An aspartate sits in the middle of the binding site on this MmcQ/YjbR family DNA-binding protein from a Chloroflexota bacterium. It projects from a helix, a negative charge among mostly nonpolar neighbours, and the starting nanobody meets it with hydrogen bonds from a tyrosine and a threonine. The structures here are computed, not measured, so read every effect on binding as a prediction.

Target sequence: MSPAGDPLADLPDDTLAGLFERLAKELTEVTAADSPKGTDYRRGDRIFAAVDGGAAEVRLDPEVAEAATRTSHTTISGRGPGWVRFEPPSVDTFALDRAGAWFLSAWRAAER

Starting nanobody: EVQLVESGGGLVQAGGSLRLSCVASGITYNIMSMAWYRQPPGNERDWVATILANLTFYADSVKGRFTVSRDNAKNTLYLQMNSLEPEDTATYYCWDILQGIWGQGTLVTVSS

The predicted pose of the binder on its target:
Amino acid sequence: MSPAGDPLADLPDDTLAGLFERLAKELTEVTAADSPKGTDYRRGDRIFAAVDGGAAEVRLDPEVAEAATRTSHTTISGRGPGWVRFEPPSVDTFALDRAGAWFLSAWRAAER
Amino acid sequence: EVQLVESGGGLVQAGGSLRLSCVASGITYNIMSMAWYRQPPGNERDWVATILANLTFYADSVKGRFTVSRDNAKNTLYLQMNSLEPEDTATYYCWDILQGIWGQGTLVTVSS
């Protein structure tokens, strides 16, 4: 990676997991931990996101969660209120944009 | 509801520069996740650039020539386009990734 000679980076890290890892490093108070499903992300004591291969789950404010379910392959998650699951059949740039935006939104919501 | 209005498009000769603006109105004063896409005549919408928090990402075809930025105080997303080429001719759209809302587009025509 060449940050000095090329301040630009390609959005696709090819996976939702790779994107979340990169975003987590840029955000404050975020820790990652292994889980039975893959990787969980916490802000302090609050879990706000998880990734399991090609699927992501994020905890969103109610209005944001409602809007998110209008995206293809996005459903209400069984993790609890505000959680949505995004499981696109393939991970293209559009999917990475959506997952990244939701990760950031979930991180902000976890500030409480 | 969120509305996005792009502006700054026009006719420019190859090698020239344009700055596109995307003004967001409604309840999006906290613009963290925005993107630029473009649709060349007769083609599908292609990804151009994305901003996620403080991270910026660019398609290979525009790296080094285009810069995305944001002014949160003005709820405005910018795309500075330098060294324009005829292949950059397209309608440019901004996209509020979190809300899933597209602007109506601004046409950029680059003549050789």

Each round mutates the working design, the best binder so far. CDR1, CDR2 and CDR3 are its three binding loops, and the framework is the fold that carries them.

## Round 1: Leu55Arg

The binder's Leu55, in CDR2, rests against the target's Leu23 and Glu26. Changing it to arginine brings a large predicted loss, and no reliable binding arrangement emerges. Arginine could in principle pair with Glu26, but putting a charge beside Leu23 probably costs more.

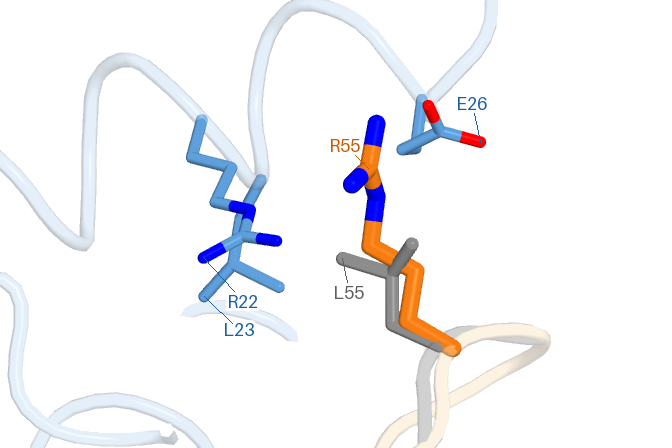
Leu55Arg overlaid on the earlier pose, with the old side chain gray, the new one orange, and target Arg22, Leu23 and Glu26 blue. Here and below, any dashes link polar atoms that lie close in one sampled model; the text follows the consensus of the predictions, so the two can differ.

## Round 2: Phe57Val

Valine replaces CDR2's Phe57, whose ring touches the target's Ala9, Asp10, Leu11 and Arg22. The variant ranks far worse and cannot be placed with confidence. Valine is likely too short to cover the same surface.

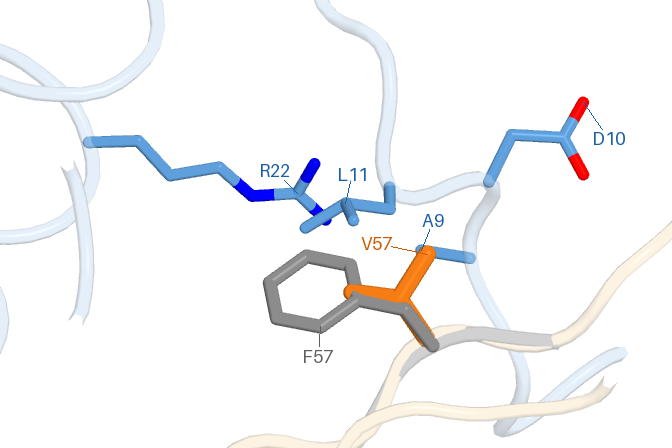
Phe57Val overlaid on the earlier pose, beside target Ala9, Asp10, Leu11 and Arg22.

## Round 3: Ser33His

Ser33, in CDR1, sits against the target's Ala101. With histidine there, predicted affinity decreases sharply. The new contacts are uncertain, but a ring may simply not fit where the binder comes so close to the helix.

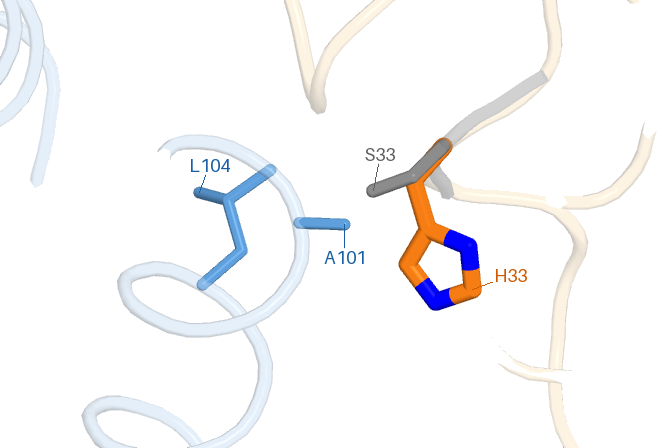
Ser33His with target Ala101 and Leu104.

## Round 4: Phe57Ile

Isoleucine now stands in for the Phe57 ring that spans the target's Ala9 to Leu11 and Arg22. The result is a predicted loss. Isoleucine only grazes the target's Leu8, and the backbone hydrogen bond between binder Tyr58 and target Ala9 disappears. The ring may help seat this stretch of CDR2 against the target's loop.

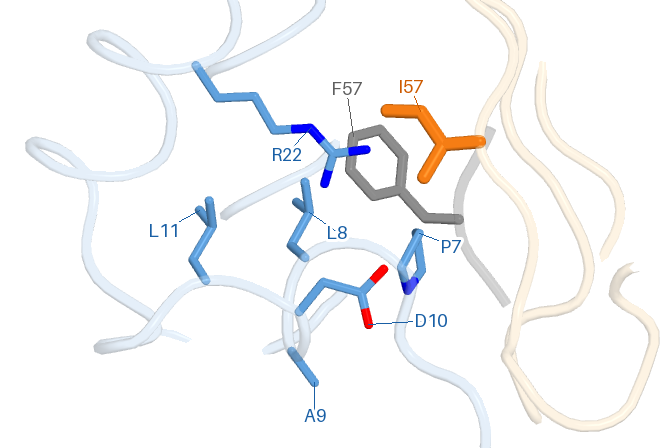
Phe57Ile with target Pro7 through Leu11 and Arg22.

## Round 5: Tyr58Val

Next door, Tyr58 leans on the target's Leu8 and makes that backbone bond to Ala9. Swapping it for valine gives a predicted gain, and Tyr58Val joins the working design.

Val58 has no lasting contact with the target, but binder Thr50 now presses against target Asp97, and binder Leu55 reaches target Arg22. The benefit may come from CDR2 settling differently, since the contacts at position 58 do not explain it.

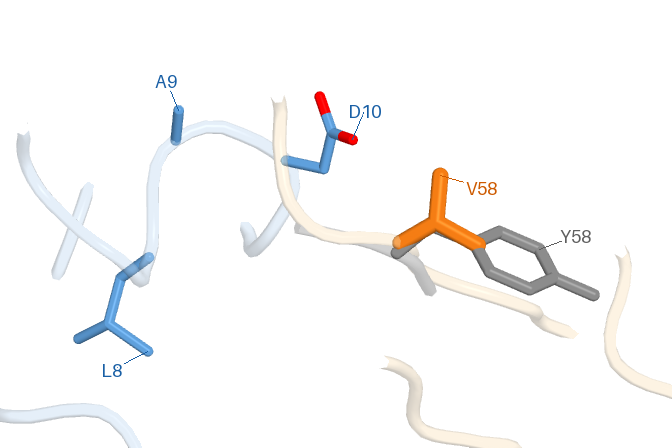
Tyr58Val with target Leu8, Ala9 and Asp10.

## Round 6: Leu55Ala

Leu55, now touching the target's Arg22, Leu23 and Glu26, is trimmed to alanine. This ranks far worse than the working design and leaves the binder's position unclear. Taken with the arginine result, it suggests that the spot needs nonpolar bulk, which alanine barely supplies.

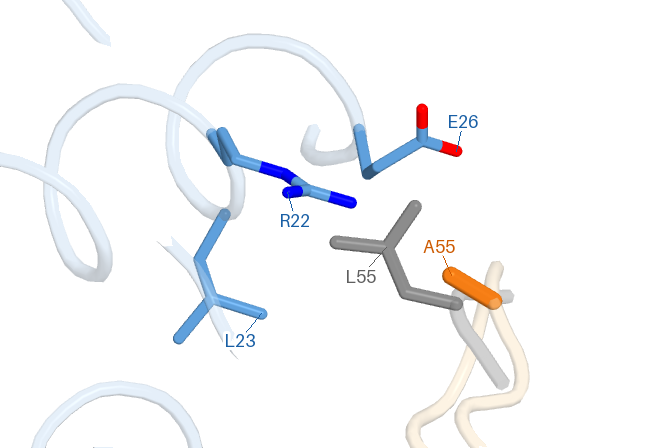
Leu55Ala overlaid on the earlier pose, beside target Arg22, Leu23 and Glu26.

## Round 7: Leu52Tyr

CDR2's Leu52 lies over the target's Gly100 and Leu104. Tyrosine in its place causes a large predicted loss, with no dependable model of the complex. Glycine leaves a shallow hollow on a helix, and this one may be too tight for a rigid ring with a polar tip.

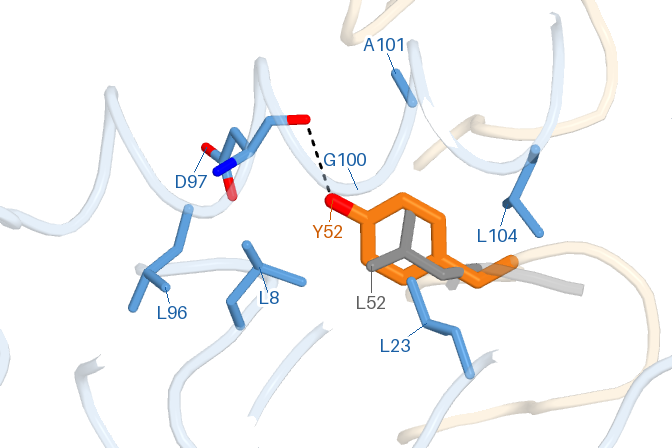
Leu52Tyr among target residues including Leu23, Gly100 and Leu104.

## Round 8: Phe57Gln

In the working design, Phe57 contacts the target's Leu11, Pro12 and Arg22. Predicted affinity decreases steeply when it becomes glutamine, and the binder finds no convincing position. A polar amide is probably a poor partner for leucine and proline.

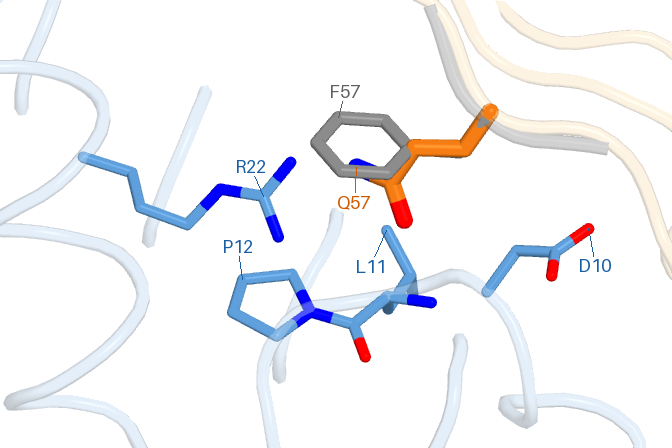
Phe57Gln overlaid on the earlier pose, beside target Asp10, Leu11, Pro12 and Arg22.

## Round 9: Leu52Ile

This mutation keeps the size of Leu52 but changes the shape it presents to the target's Gly100 and Leu104. It ranks far worse, with no trustworthy contacts to inspect. Isoleucine branches right beside the backbone, which may put bulk where the close approach to the helix leaves no room.

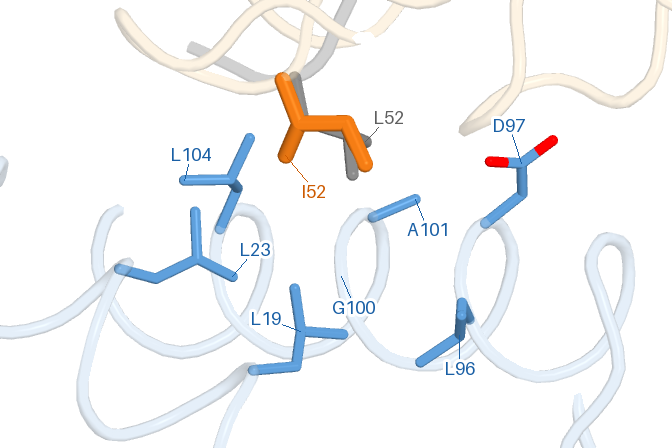
Leu52Ile among target residues including Leu23, Gly100 and Leu104.

## Round 10: Thr50Ile

Thr50, in CDR2, both touches the target's central Asp97 and hydrogen-bonds to it. Substituting isoleucine produces a large predicted loss.

Ile50 still touches Asp97 but has no hydroxyl to offer, and the binder's Trp95 loses its hold on the target's Phe94, Asp97 and Arg98. Covering a carboxylate while removing one of its partners is generally costly, and here it seems to disturb the neighbouring packing too.

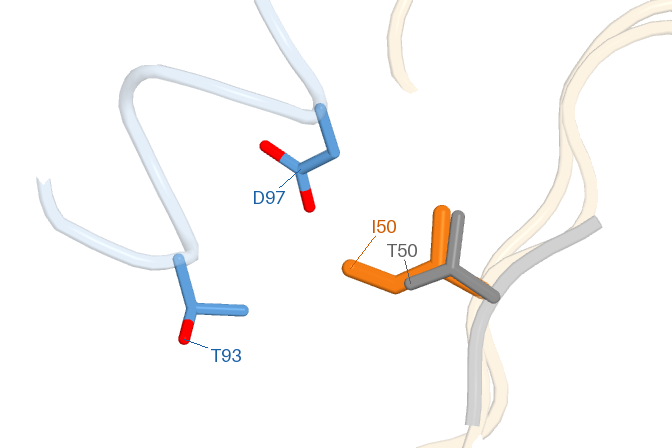
Thr50Ile with target Thr93 and Asp97.

## Round 11: Leu98Ser

Over in CDR3, the binder's Leu98 meets the target's Val64 and Ser105. Serine here ranks far worse, and how the variant would sit is unresolved. A small polar side chain presumably gives up the hydrophobic contact with Val64.

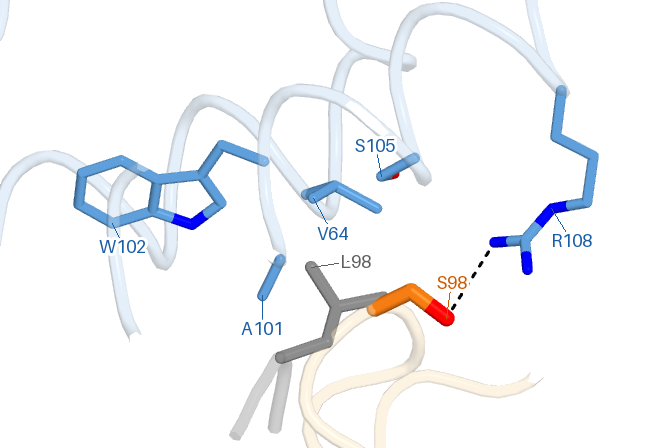
Leu98Ser with target Val64, Ala101, Trp102, Ser105 and Arg108.

## Round 12: Leu98Arg

The same leucine, beside target Val64 and Ser105, becomes the longer arginine. A large predicted loss follows, without a credible docked structure. Length alone is apparently not enough, and a charge likely suits this partly nonpolar patch poorly.

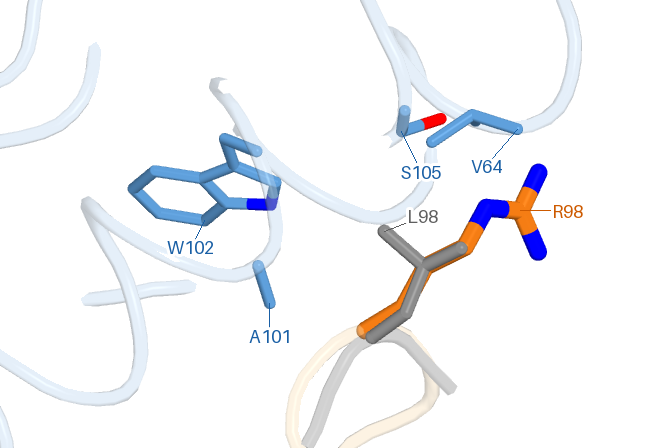
Leu98Arg overlaid on the earlier pose, beside target Val64, Ala101, Trp102 and Ser105.

## Round 13: Met32Lys

CDR1's Met32 only brushes the target's Leu104, Trp107 and Arg108. On mutation to lysine, predicted affinity decreases greatly and the binding geometry becomes uncertain. Such light contacts hardly explain the size of the effect, though repulsion from Arg108 may contribute.

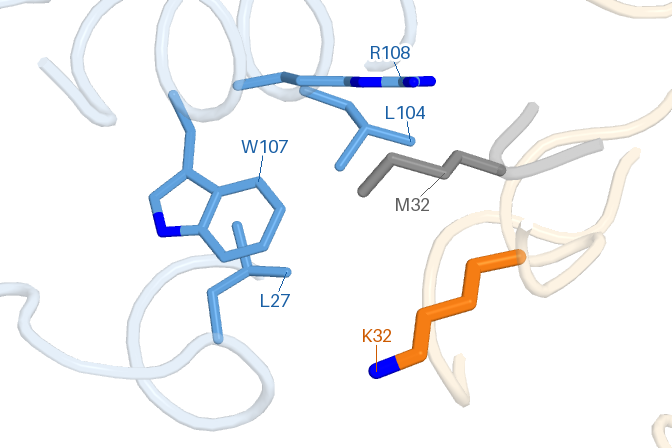
Met32Lys with target Leu27, Leu104, Trp107 and Arg108.

## Round 14: Leu52Met

Methionine takes the place of Leu52 over the target's Gly100 and Leu104. The variant ranks about the same, so the working design keeps leucine.

Met52 retains both contacts and also reaches the target's Leu23 and Asp97. Flexible and unbranched, it can probably adapt to a space that tyrosine and isoleucine cannot, although touching more residues brings no predicted advantage.

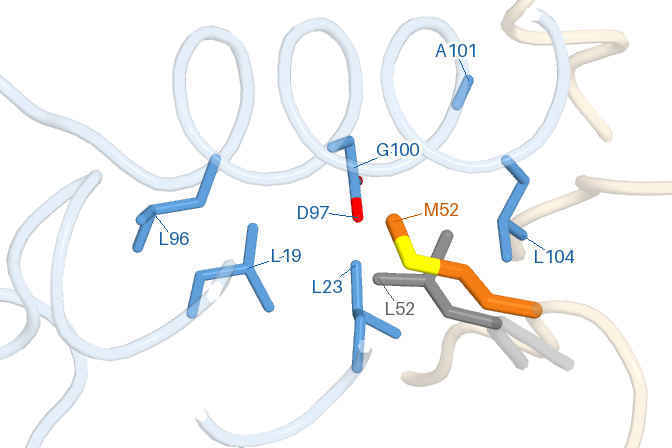
Leu52Met among target residues including Leu23, Asp97, Gly100 and Leu104.

## Round 15: Leu98Phe

Phenylalanine offers the target's Val64 and Ser105 a larger hydrophobic partner than the binder's Leu98. The predicted loss is large, and no clear binding mode appears. With serine and arginine also disfavored, this position seems to need leucine's size and shape as well as its nonpolar character.

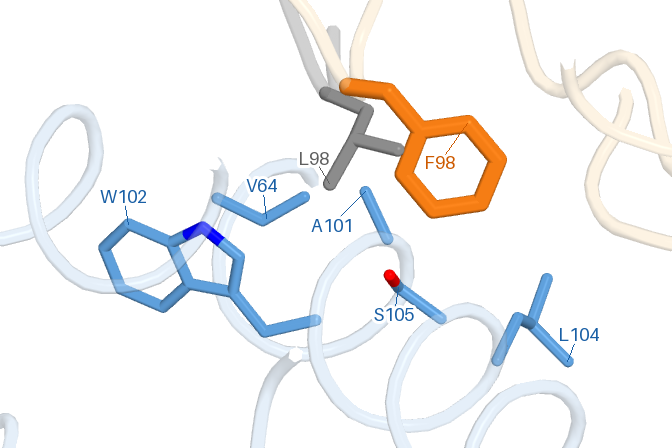
Leu98Phe overlaid on the earlier pose, beside target Val64, Ala101, Trp102, Leu104 and Ser105.

## Round 16: Ala35Lys

Ala35, in CDR1, is just within reach of the target's Asp97, and lysine puts an opposite charge there. The design ranks worse.

Lys35 does form a salt bridge with Asp97, but the binder shifts. Its framework Tyr37 loses the hydrogen bond to that aspartate, and its Trp47 leaves the target's Leu11 and Thr93. Making room for the long side chain appears to cost more than the bridge returns.

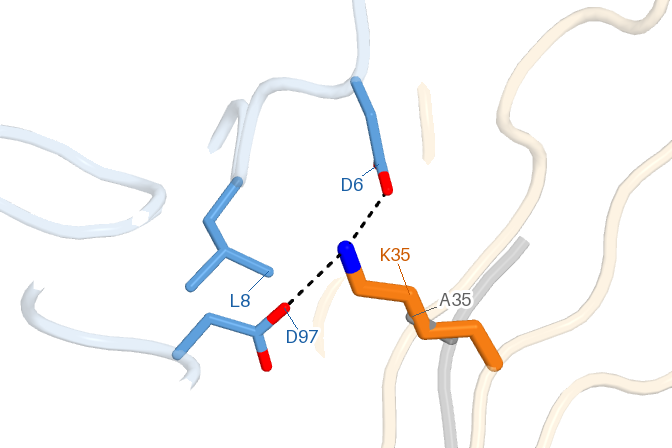
Ala35Lys with target Asp6, Leu8 and Asp97.

## Round 17: Ala53Gly

Glycine removes the methyl group that CDR2's Ala53 sets against the target's Leu104. Predicted affinity increases, and the mutation is carried forward alongside Tyr58Val.

Gly53 only skims Leu104. Elsewhere, binder Tyr37 gains hydrogen bonds to the backbone of target Thr93 and Phe94, binder Leu52 trades target Leu104 for Ala101, and binder Leu55 lets go of target Arg22. A smaller, more flexible residue may let the nanobody settle more favorably along the helix.

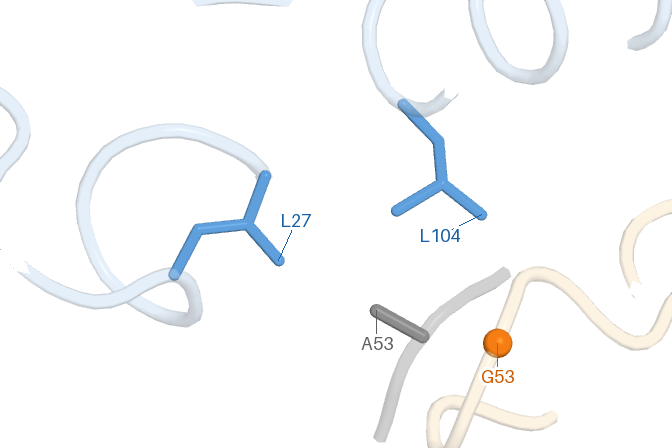
Ala53Gly with target Leu27 and Leu104.

## Round 18: Phe57Leu

Phe57, which now rests on the target's Leu8, becomes leucine. The outcome is a predicted loss, so phenylalanine stays.

Leu57 contacts target Leu11 and binder Leu55 picks up target Leu23, but binder Tyr37 loses its bond to the target's Phe94 backbone. Leucine and isoleucine cost less in their rounds than valine and glutamine, suggesting that hydrophobic bulk partly substitutes for the ring.

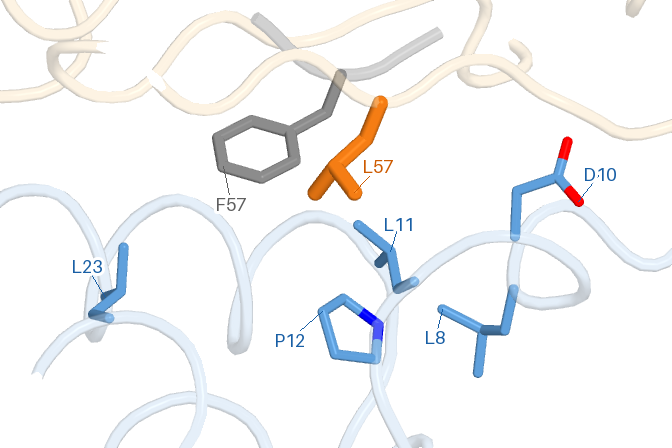
Phe57Leu with target Leu8, Asp10, Leu11, Pro12 and Leu23.

## Round 19: Trp95Asp

CDR3's Trp95 spreads across the target's Phe94, Asp97 and Arg98. With aspartate instead, the design ranks far worse.

Asp95 makes a salt bridge to Arg98, while binder Tyr37 loses its hydrogen bonds to target Thr93 and Phe94. An ion pair probably cannot replace the broad indole surface, and it also brings a negative charge near Asp97.

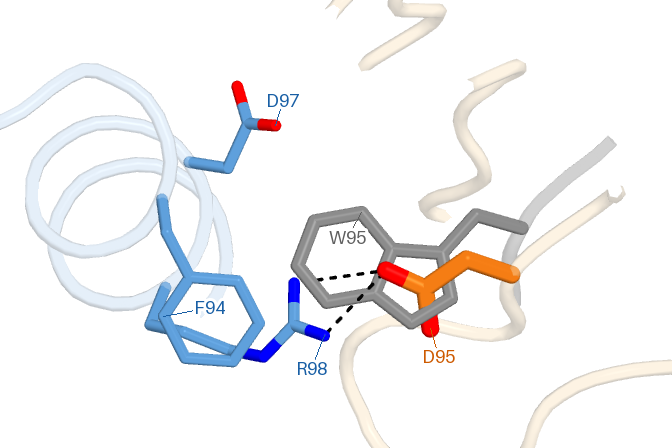
Trp95Asp with target Phe94, Asp97 and Arg98.

## The resulting design

The best design carries Tyr58Val and Ala53Gly. It ranks far better than the starting nanobody, and its interface is predicted with confidence.

Final sequence: EVQLVESGGGLVQAGGSLRLSCVASGITYNIMSMAWYRQPPGNERDWVATILGNLTFVADSVKGRFTVSRDNAKNTLYLQMNSLEPEDTATYYCWDILQGIWGQGTLVTVSS

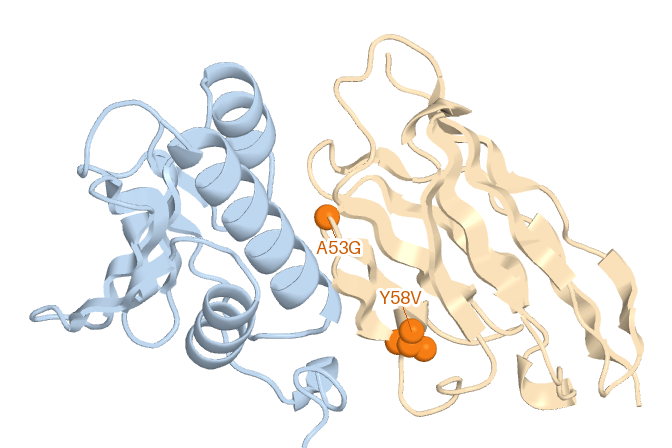
The final complex, with the target pale blue, the binder pale orange, and the Tyr58Val and Ala53Gly positions as orange spheres.

## What this target wants

The predictions favor neutral hydrogen bond donors around the target's Asp97, supplied by the binder's Thr50 and Tyr37, with the broad aromatic face of Trp95 alongside. Tyr37 is never mutated, so its role is inferred from contacts alone, as are those of the binder's Trp47, Ile97 and Trp102.

Around that centre, they favor well-fitted hydrophobic side chains on the binder: leucine or methionine at 52, leucine at 55 and 98, and phenylalanine at 57. Smaller residues are preferred at 33, 53 and 58, where serine, glycine and valine rank above the larger alternatives.

The changes to avoid are extra bulk at 33, a ring or an early branch at 52, and loss of the hydroxyl at 50. Above all, every charge introduced, at 32, 35, 55, 95 or 98, brings a predicted loss, even when it forms a salt bridge.